The target is a RecA-dependent nuclease (recombination enhancement protein) from an uncultured Caudovirales phage, possibly just one domain of it: MTKSEKEYYGKLARLGCILCRQNGIKNIEDSPTEIHHIRKFGGKRENAECIPLCAYHHRLGNSSIHLLGRKGFLRYWALSEYDLLEKVQELLNDHN

The starting binder is a nanobody, numbered sequentially along its chain: EVQLVESGGGLVQAGGSLRLSCVASGIEFSSIQAAWYRQPPGNERDWVATISPHGVALADSVKGRFTVSRDNAKNTLYLQMNSLEPEDTATYYCWDYENNIWGQGTLVTVSS

The predicted pose of the binder on its target:
């Protein structure tokens, strides 16, 4: 893992769970945060498209991306992984 | 006690439109994830659309023809179906993800 990648993952981790943020919980930096790698249909895991999710939304909860899968997650939340990625990118680019 | 009651189904010619309603009691649609599913005769239930506090998602097969909305004052979820096709024939169900509750269904028949 390059120095650049470590810095990027650190920025993601400090954002906290992006789905918690969309649910109206701000400033969740203290929550345990995992890095979810978004996989394209039929594709390999890539380290470039990542979103930060708490353990509950990533793996453990009934509404998690791991339990529901990509289609189930969209059907449950009416939010895609890419919708969440867009929000992450907006937050990382907001320096004003 | 949570209940969902669908209505608005009926017979319509291909190319026509219908609006389905789902009235809820015991929950508020504004705070939950709710969905429309449909079950064609002799087939499994298929996802049609979801509404959540974050927005609306639609199945590819209905995108551009169906829209979902809600009226929070009436605690009612709507499915507006336009440009109906015979393959849209199904019993349409309202679904509450939190309580795992289905409505009774409303039958939509689209004739060619």
């Amino acid at each position: 893992m390059t120095k650049s990648e470590k810095e990027y993952y650190g920025k993601l981790a400090r954002l906290g769970c992006i789905l918690c943020r969309q649910n109206g919980i701000k400033n969740i930096e203290d929550s345990p945060t995992e890095i979810h790698h978004i996989r394209k249909f039929g594709g390999k895991r890539e380290n470039a498209e990542c979103i930060p999710l708490c353990a509950y939304h990533h793996r453990l909860g009934n509404s998690s991306i791991h339990l529901l899968g990509r289609k189930g997650f969209l059907r449950y939340w009416a939010l895609s992984e890419y919708d969440l990625l867009e929000k992450v990118q907006e937050l990382l680019n907001d320096h004003n | 006690e949570v209940q969902l009651v669908e209505s608005g189904g009926g017979l319509v010619q291909a190319g026509g439109s219908l609006r389905l309603s789902c009235v809820a009691s015991g929950i508020e649609f504004s705070s939950i994830q709710a969905a429309w599913y449909r079950q064609p005769p002799g087939n499994e239930r298929d996802w049609v659309a979801t509404i959540s506090p974050h927005g609306v998602a639609l199945a590819d097969s209905v995108k551009g023809r169906f829209t979902v909305s809600r009226d929070n004052a009436k605690n009612t979820l709507y499915l507006q179906m336009n440009s109906l096709e015979p393959e849209d024939t199904a019993t349409y169900y309202c679904w509450d993800y939190e309580n795992n509750i289905w409505g009774q269904g409303t039958l939509v028949t689209v004739s060619s």

All structures and binding effects here come from computation, not measurement.

Suppose the starting nanobody takes Q33S/G55R/N100Q. What happens to binding? It is predicted to increase, and this candidate becomes the parent. In CDR2, G55 only grazed the target's A78. Arginine reaches much farther, packing against the target's A78 and L79 and hydrogen bonding to N23 and the backbone of Q22 and W77. In CDR1, S33 trades glutamine's packing on the target's Y76 and W77 for a hydrogen bond to the Y76 backbone. Position 100 makes no steady contact, and the binder's S52 and H54 lose some of theirs. Arginine looks like the main contributor, though the substitutions arrive together.

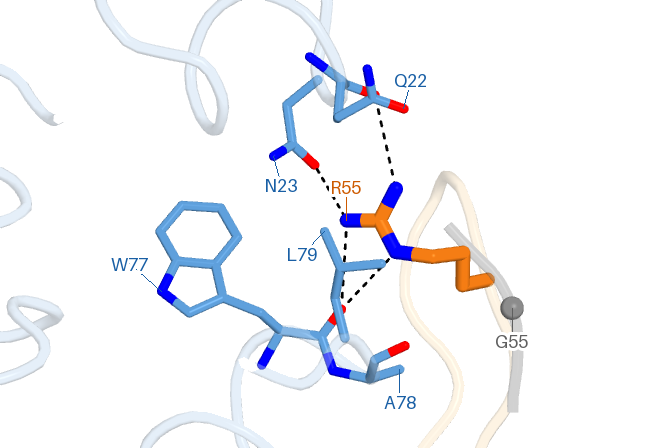
G55R beside target residues Q22, N23, W77, A78 and L79, with the old side chain gray, the new one orange and the target blue. In every panel, a dashed line is a polar contact in that particular model; the discussion ignores those that don't recur across predictions.

What is the expected outcome of I32V/E98M/N99R? Binding is likely impaired, so the parent stays. In CDR3, E98 hydrogen bonds to the target's Y76, while methionine finds no steady contact in this pose. Positions 32 and 99 stay off the target before and after. Losing that bond with nothing in return may explain the drop.

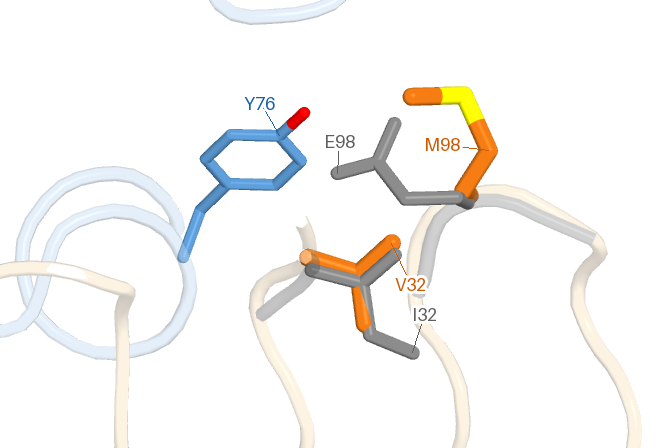
E98M and I32V with the target's Y76.

Should I32V/H54N/Y97P be a worry? Yes, predicted binding worsens sharply, with no reliable pose, and the parent stands. The binder's H54 lay against the target's N23 and bonded to its backbone, Y97 rested on the target's R75 and Y76, and I32 had no steady contact. Disturbing CDR2 and CDR3 at once may be too much, but the contacts cannot single out a cause.

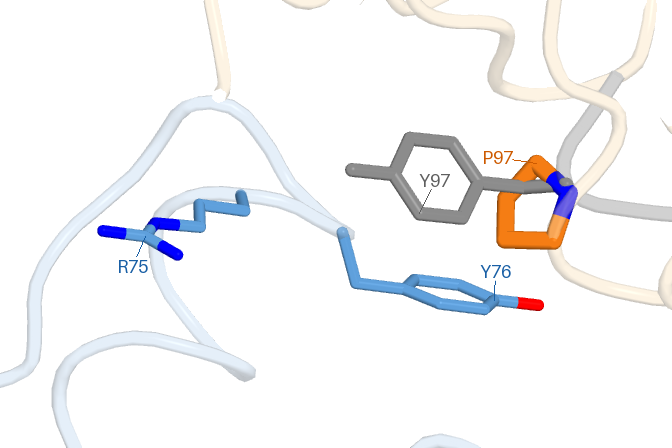
Y97P with the target's R75 and Y76.

Does S33R/S52D/R55Y favor binding or disfavor it? The prediction strongly disfavors it, leaving no convincing complex, so nothing carries forward. Tyrosine cannot reproduce R55's spread of hydrogen bonds to the target. Meanwhile, a long arginine replaces the serine bonded to the target's Y76 backbone, and S52, which brushed the target's W77, gains a charge. Crowding and poorly compensated charge could both contribute.

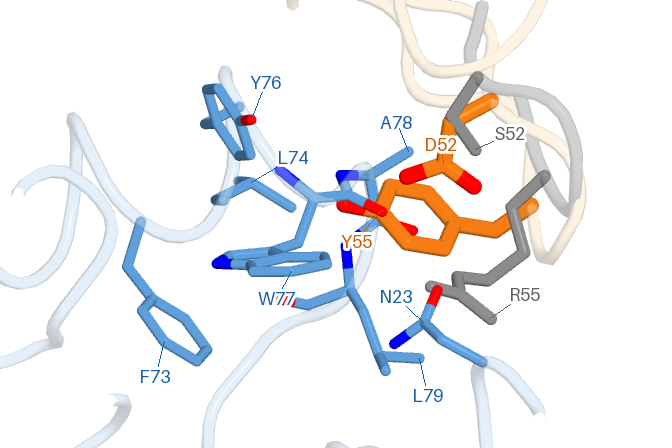
R55Y and S52D laid onto the parent's pose, near target residues including N23, Y76, W77 and L79.

Were the binder to carry R55V/Y97D/E98I, how would it fare? Likely far worse than the parent, which remains in place, as no dependable pose emerges. Valine lacks R55's reach and hydrogen bond donors, aspartate lacks the ring that Y97 lays on the target's R75 and Y76, and isoleucine cannot make E98's bond to Y76. These losses probably add up.

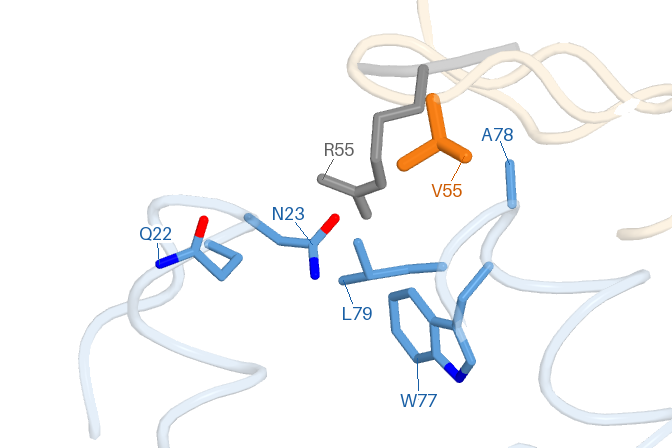
R55V laid onto the parent's pose, with the target's Q22, N23, W77, A78 and L79.

What happens to binding if we introduce S33I/H54I/R55L? It is predicted to fall steeply, with no trustworthy pose, and the candidate is dropped. All three original side chains are polar, at positions that hydrogen bond to the target's Q22, N23, Y76 or W77. Their hydrocarbon replacements could offer packing, but may leave the target's polar groups without partners.

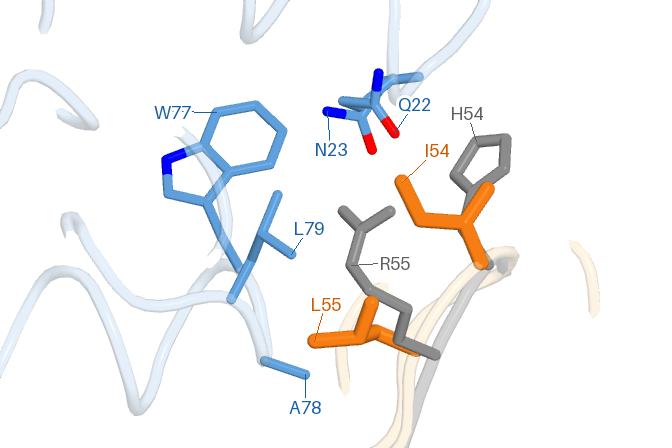
R55L and H54I laid onto the parent's pose, with the target's Q22, N23, W77, A78 and L79.

How is P53K/H54N expected to compare with the parent? Binding is likely improved, and both substitutions carry forward. P53 had no steady contact, whereas lysine packs against the target's N23. Its neighbor does the opposite, with N54 giving up histidine's packing and backbone bond at N23. The binder's S52 also settles against the target's W77. Removing proline may let CDR2 fit more comfortably, though neither substitution is tested alone.

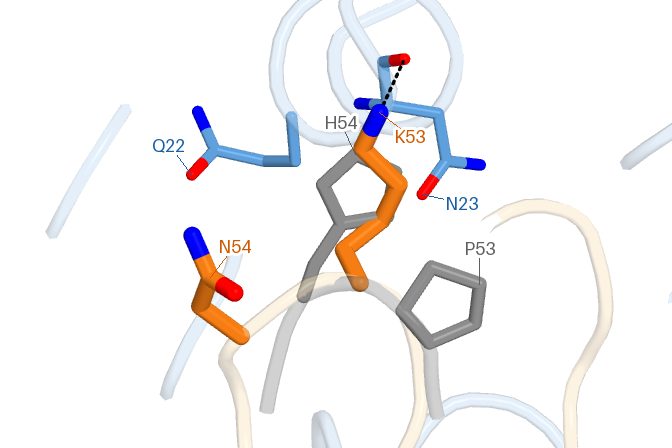
H54N and P53K with the target's Q22 and N23.

Is there reason to worry about Y97P/N99R? No, it seems to leave predicted binding about where it was, and the parent is kept. P97 still packs on the target's Y76 but loses tyrosine's packing and backbone bond at R75. Position 99 makes no steady contact either way. Evidently the tyrosine is dispensable here, though the contacts do not say why.

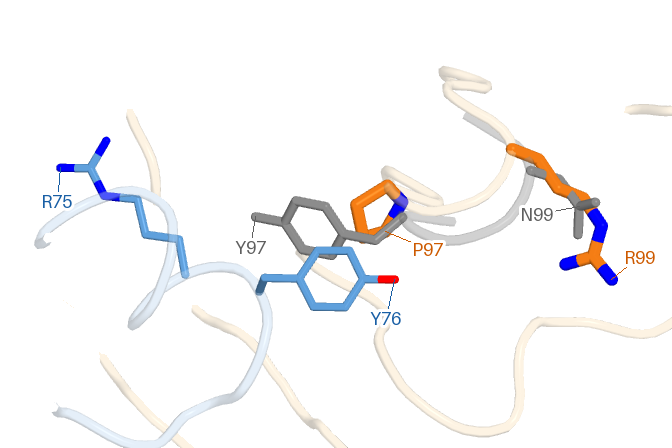
Y97P and N99R with the target's R75 and Y76.

Does K53S/R55L/A57Q help binding or hinder it? It is predicted to hinder it badly, yielding no credible pose, so the parent holds. Serine shortens the side chain that lay on the target's N23, and leucine removes R55's hydrogen bonding ability. The binder's A57 sits against the target's L74 and A78, where a larger, polar glutamine may fit poorly.

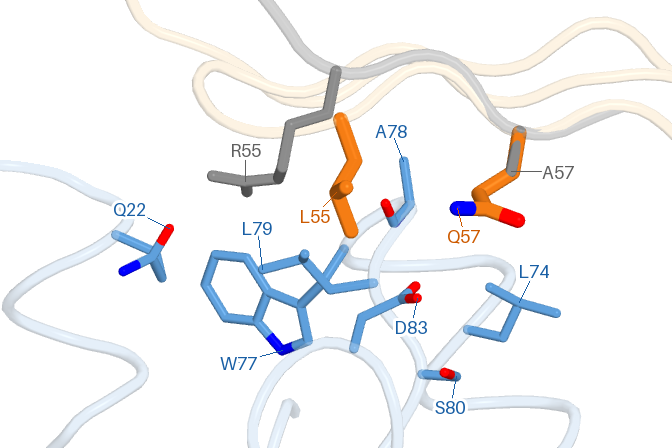
R55L and A57Q laid onto the parent's pose, near target residues including Q22, L74, A78 and L79.

With Y97P/E98M/N99R, how would the binder fare? Likely better, and this becomes the parent. The pose shifts. Where E98 only skimmed the target's Y76, M98 nestles among its L19, C20, N23, I25, H57 and W77, a largely hydrophobic pocket that suits a flexible, nonpolar side chain. P97 gives up tyrosine's hold on the target's R75 and packs on Y76 and W77, while R99, previously an asparagine with no steady contact, bonds to the N23 backbone. In CDR1, I32 now touches the target's N23, and S33 exchanges its Y76 contacts for bonds to N23 and the W77 backbone.

Since Y97P/N99R alone made little difference, E98M earns the predicted gain in this background. Methionine found no pocket in the earlier candidate that kept Y97, so it may need proline next door, although that candidate also differed at positions 32, 53 and 54.

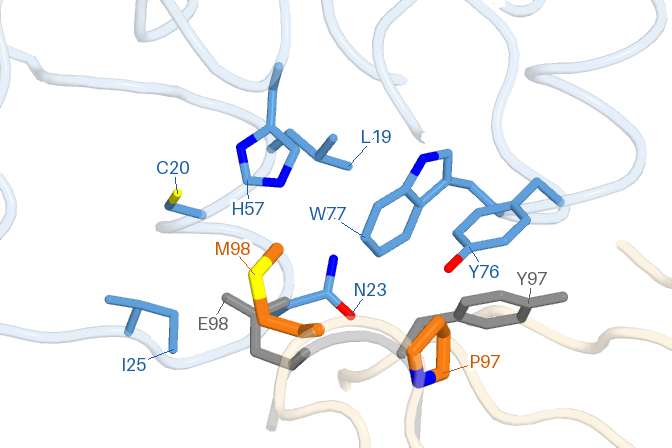
E98M and Y97P, with the old binder laid onto the new pose, beside the target's L19, C20, N23, I25, H57, Y76 and W77.

Suppose we introduce S33D/K53R/R55S. What does binding do? It is expected to drop a long way, with no reliable pose, and the parent is retained. R55 now forms a salt bridge with the target's D83 and packs on L74 and A78, a role serine is too short and uncharged to fill. Aspartate's side chain normally cannot donate a hydrogen bond to the target's W77 backbone as serine's can. K53 only grazed the target's Q22, so its replacement seems the least likely cause.

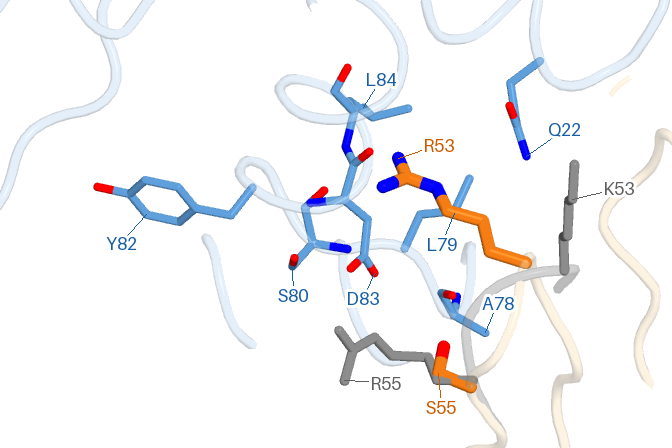
R55S and K53R laid onto the parent's pose, near target residues including Q22, A78, L79 and D83.

What is the expected result of S31L/M98E? Binding is likely impaired, so M98 and the parent stay. Glutamate abandons the pocket and just brushes the target's Y76. The pose shifts, with the binder's S33 returning to the Y76 backbone and I32 leaving the target's N23. Position 31 goes from a glancing touch on the target's Q22 to no steady contact, so the emptied pocket is the likelier explanation.

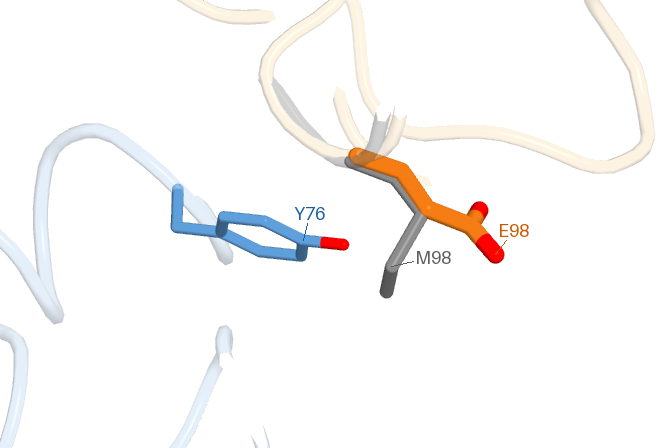
M98E, with the old binder laid onto the new pose, beside the target's Y76.

Should R55N/A57D cause concern? Yes, binding is predicted to be much worse, with no convincing pose, and neither substitution is kept. Asparagine cannot preserve R55's salt bridge to the target's D83. A57 lightly touches the target's L74, R75 and A78, and aspartate there adds negative charge to a loop facing D83. Any attraction to R75 apparently fails to compensate.

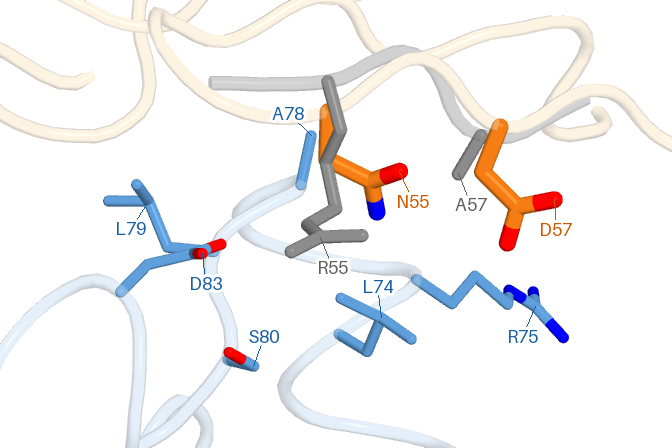
R55N and A57D laid onto the parent's pose, near target residues including L74, R75, A78 and D83.

Does S31Y/S33W/P97F favor binding? The prediction is strongly against it and gives no dependable complex, leaving the parent unchanged. S31 was peripheral, near the target's Q22, but S33 fits against the target's N23 and W77, and P97 against Y76 and W77. Large rings at those two positions probably crowd the shifted pose, even with aromatic partners nearby.

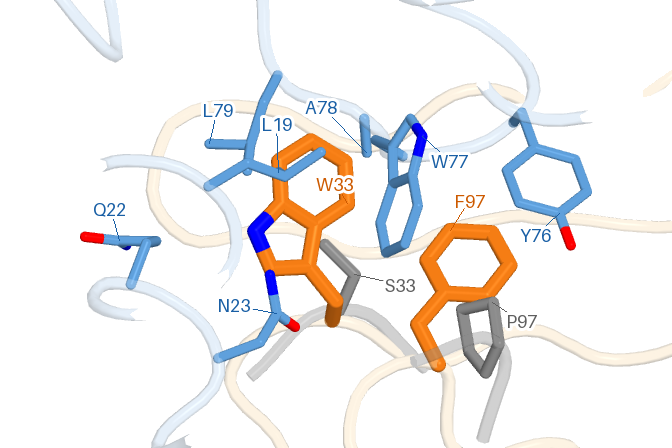
S33W and P97F laid onto the parent's pose, near target residues including N23, Y76 and W77.

Were the binder to carry T50D/I51L/R55T, how would it compare? Likely far worse, with no credible pose, so the parent continues. In CDR2, T50 bonds to the target's R75 backbone and packs on Y76, W77 and A78, a sheltered spot that probably suits a charged aspartate poorly. Threonine at 55 cannot make the salt bridge to the target's D83, while I51 had only a slight touch on A78.

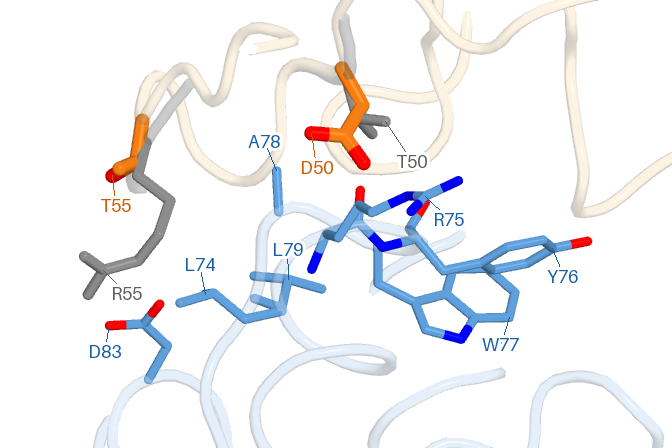
T50D and R55T laid onto the parent's pose, near target residues including R75, Y76, W77, A78 and D83.

What happens to binding with S31F/I32L/S33Y? It is predicted to decrease sharply, no reliable pose forms, and the parent stays. This rebuilds the CDR1 stretch that meets the target's Q22, N23 and W77. R55 and M98 are both intact, so they are not enough on their own. Tyrosine overfilling S33's space is a plausible cause, though the neighboring substitutions may contribute.

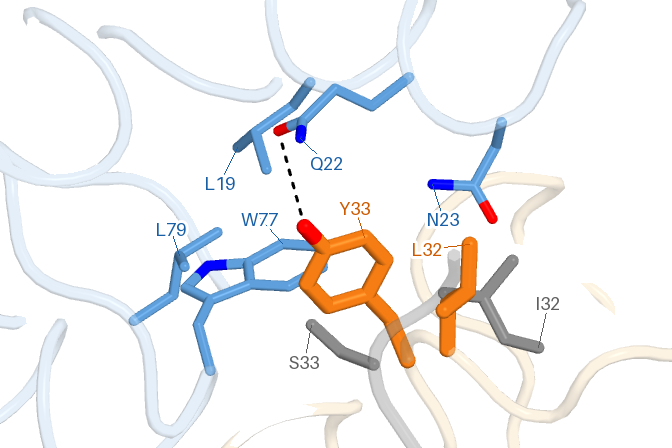
S33Y and I32L with the target's L19, Q22, N23, W77 and L79.

How is S33V/M98W expected to perform? Binding is likely impaired, and the candidate is set aside. Tryptophan touches the same pocket residues as methionine, so its extra size gains no new partners. V33 still packs on the target's W77 but loses the hydrogen bonds to N23 and W77. The binder's I32, T50 and R55 also lose some packing, suggesting a looser fit for which either substitution could be responsible.

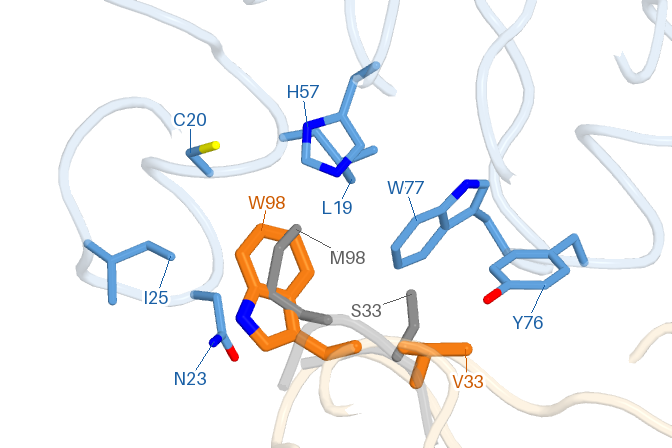
M98W and S33V with the target's L19, C20, N23, I25, H57, Y76 and W77.

The best design overall carries Q33S/P53K/H54N/G55R/Y97P/E98M/N99R/N100Q. It has a confidently modelled interface and is predicted to bind far better than the start: EVQLVESGGGLVQAGGSLRLSCVASGIEFSSISAAWYRQPPGNERDWVATISKNRVALADSVKGRFTVSRDNAKNTLYLQMNSLEPEDTATYYCWDPMRQIWGQGTLVTVSS

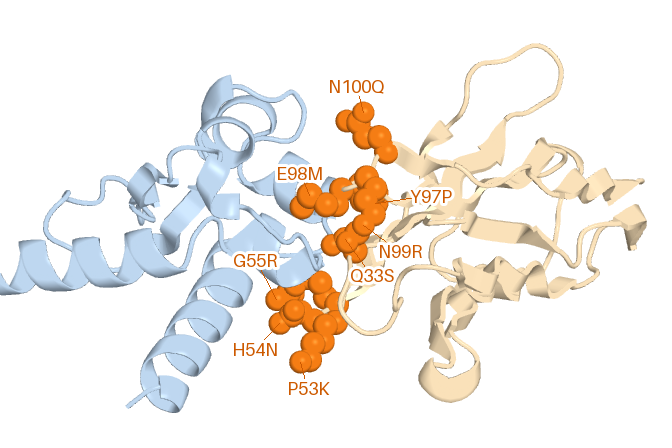
The final complex, with the target pale blue, the binder pale orange and side chains that differ from the start as orange spheres.

The predictions favor a binder that grips the target's L74 to L79 stretch and fills the neighboring pocket of L19, C20, N23, I25, H57 and W77. That pocket prefers a flexible hydrophobic side chain, M98, accompanied by a compact P97 against the target's Y76 and W77. Position 55 favors arginine, long enough to pack on the target's L74 and A78 and positively charged to pair with D83. Small hydroxyl-bearing residues, S33, T50 and S52, suit the target's backbone at W77, R75 and A78, respectively. Around them, the binder's W47 rests on the target's R75, N54 on L79 and D83, and I32 and R99 on N23.

The predictions argue against replacing R55, putting bulk or charge at 33, adding aspartate at 50, 52 or 57, and returning glutamate to 98. Those warnings all come from combined substitutions, so the firmest lesson is the methionine, which is predicted to pay off when its surroundings let it reach the pocket.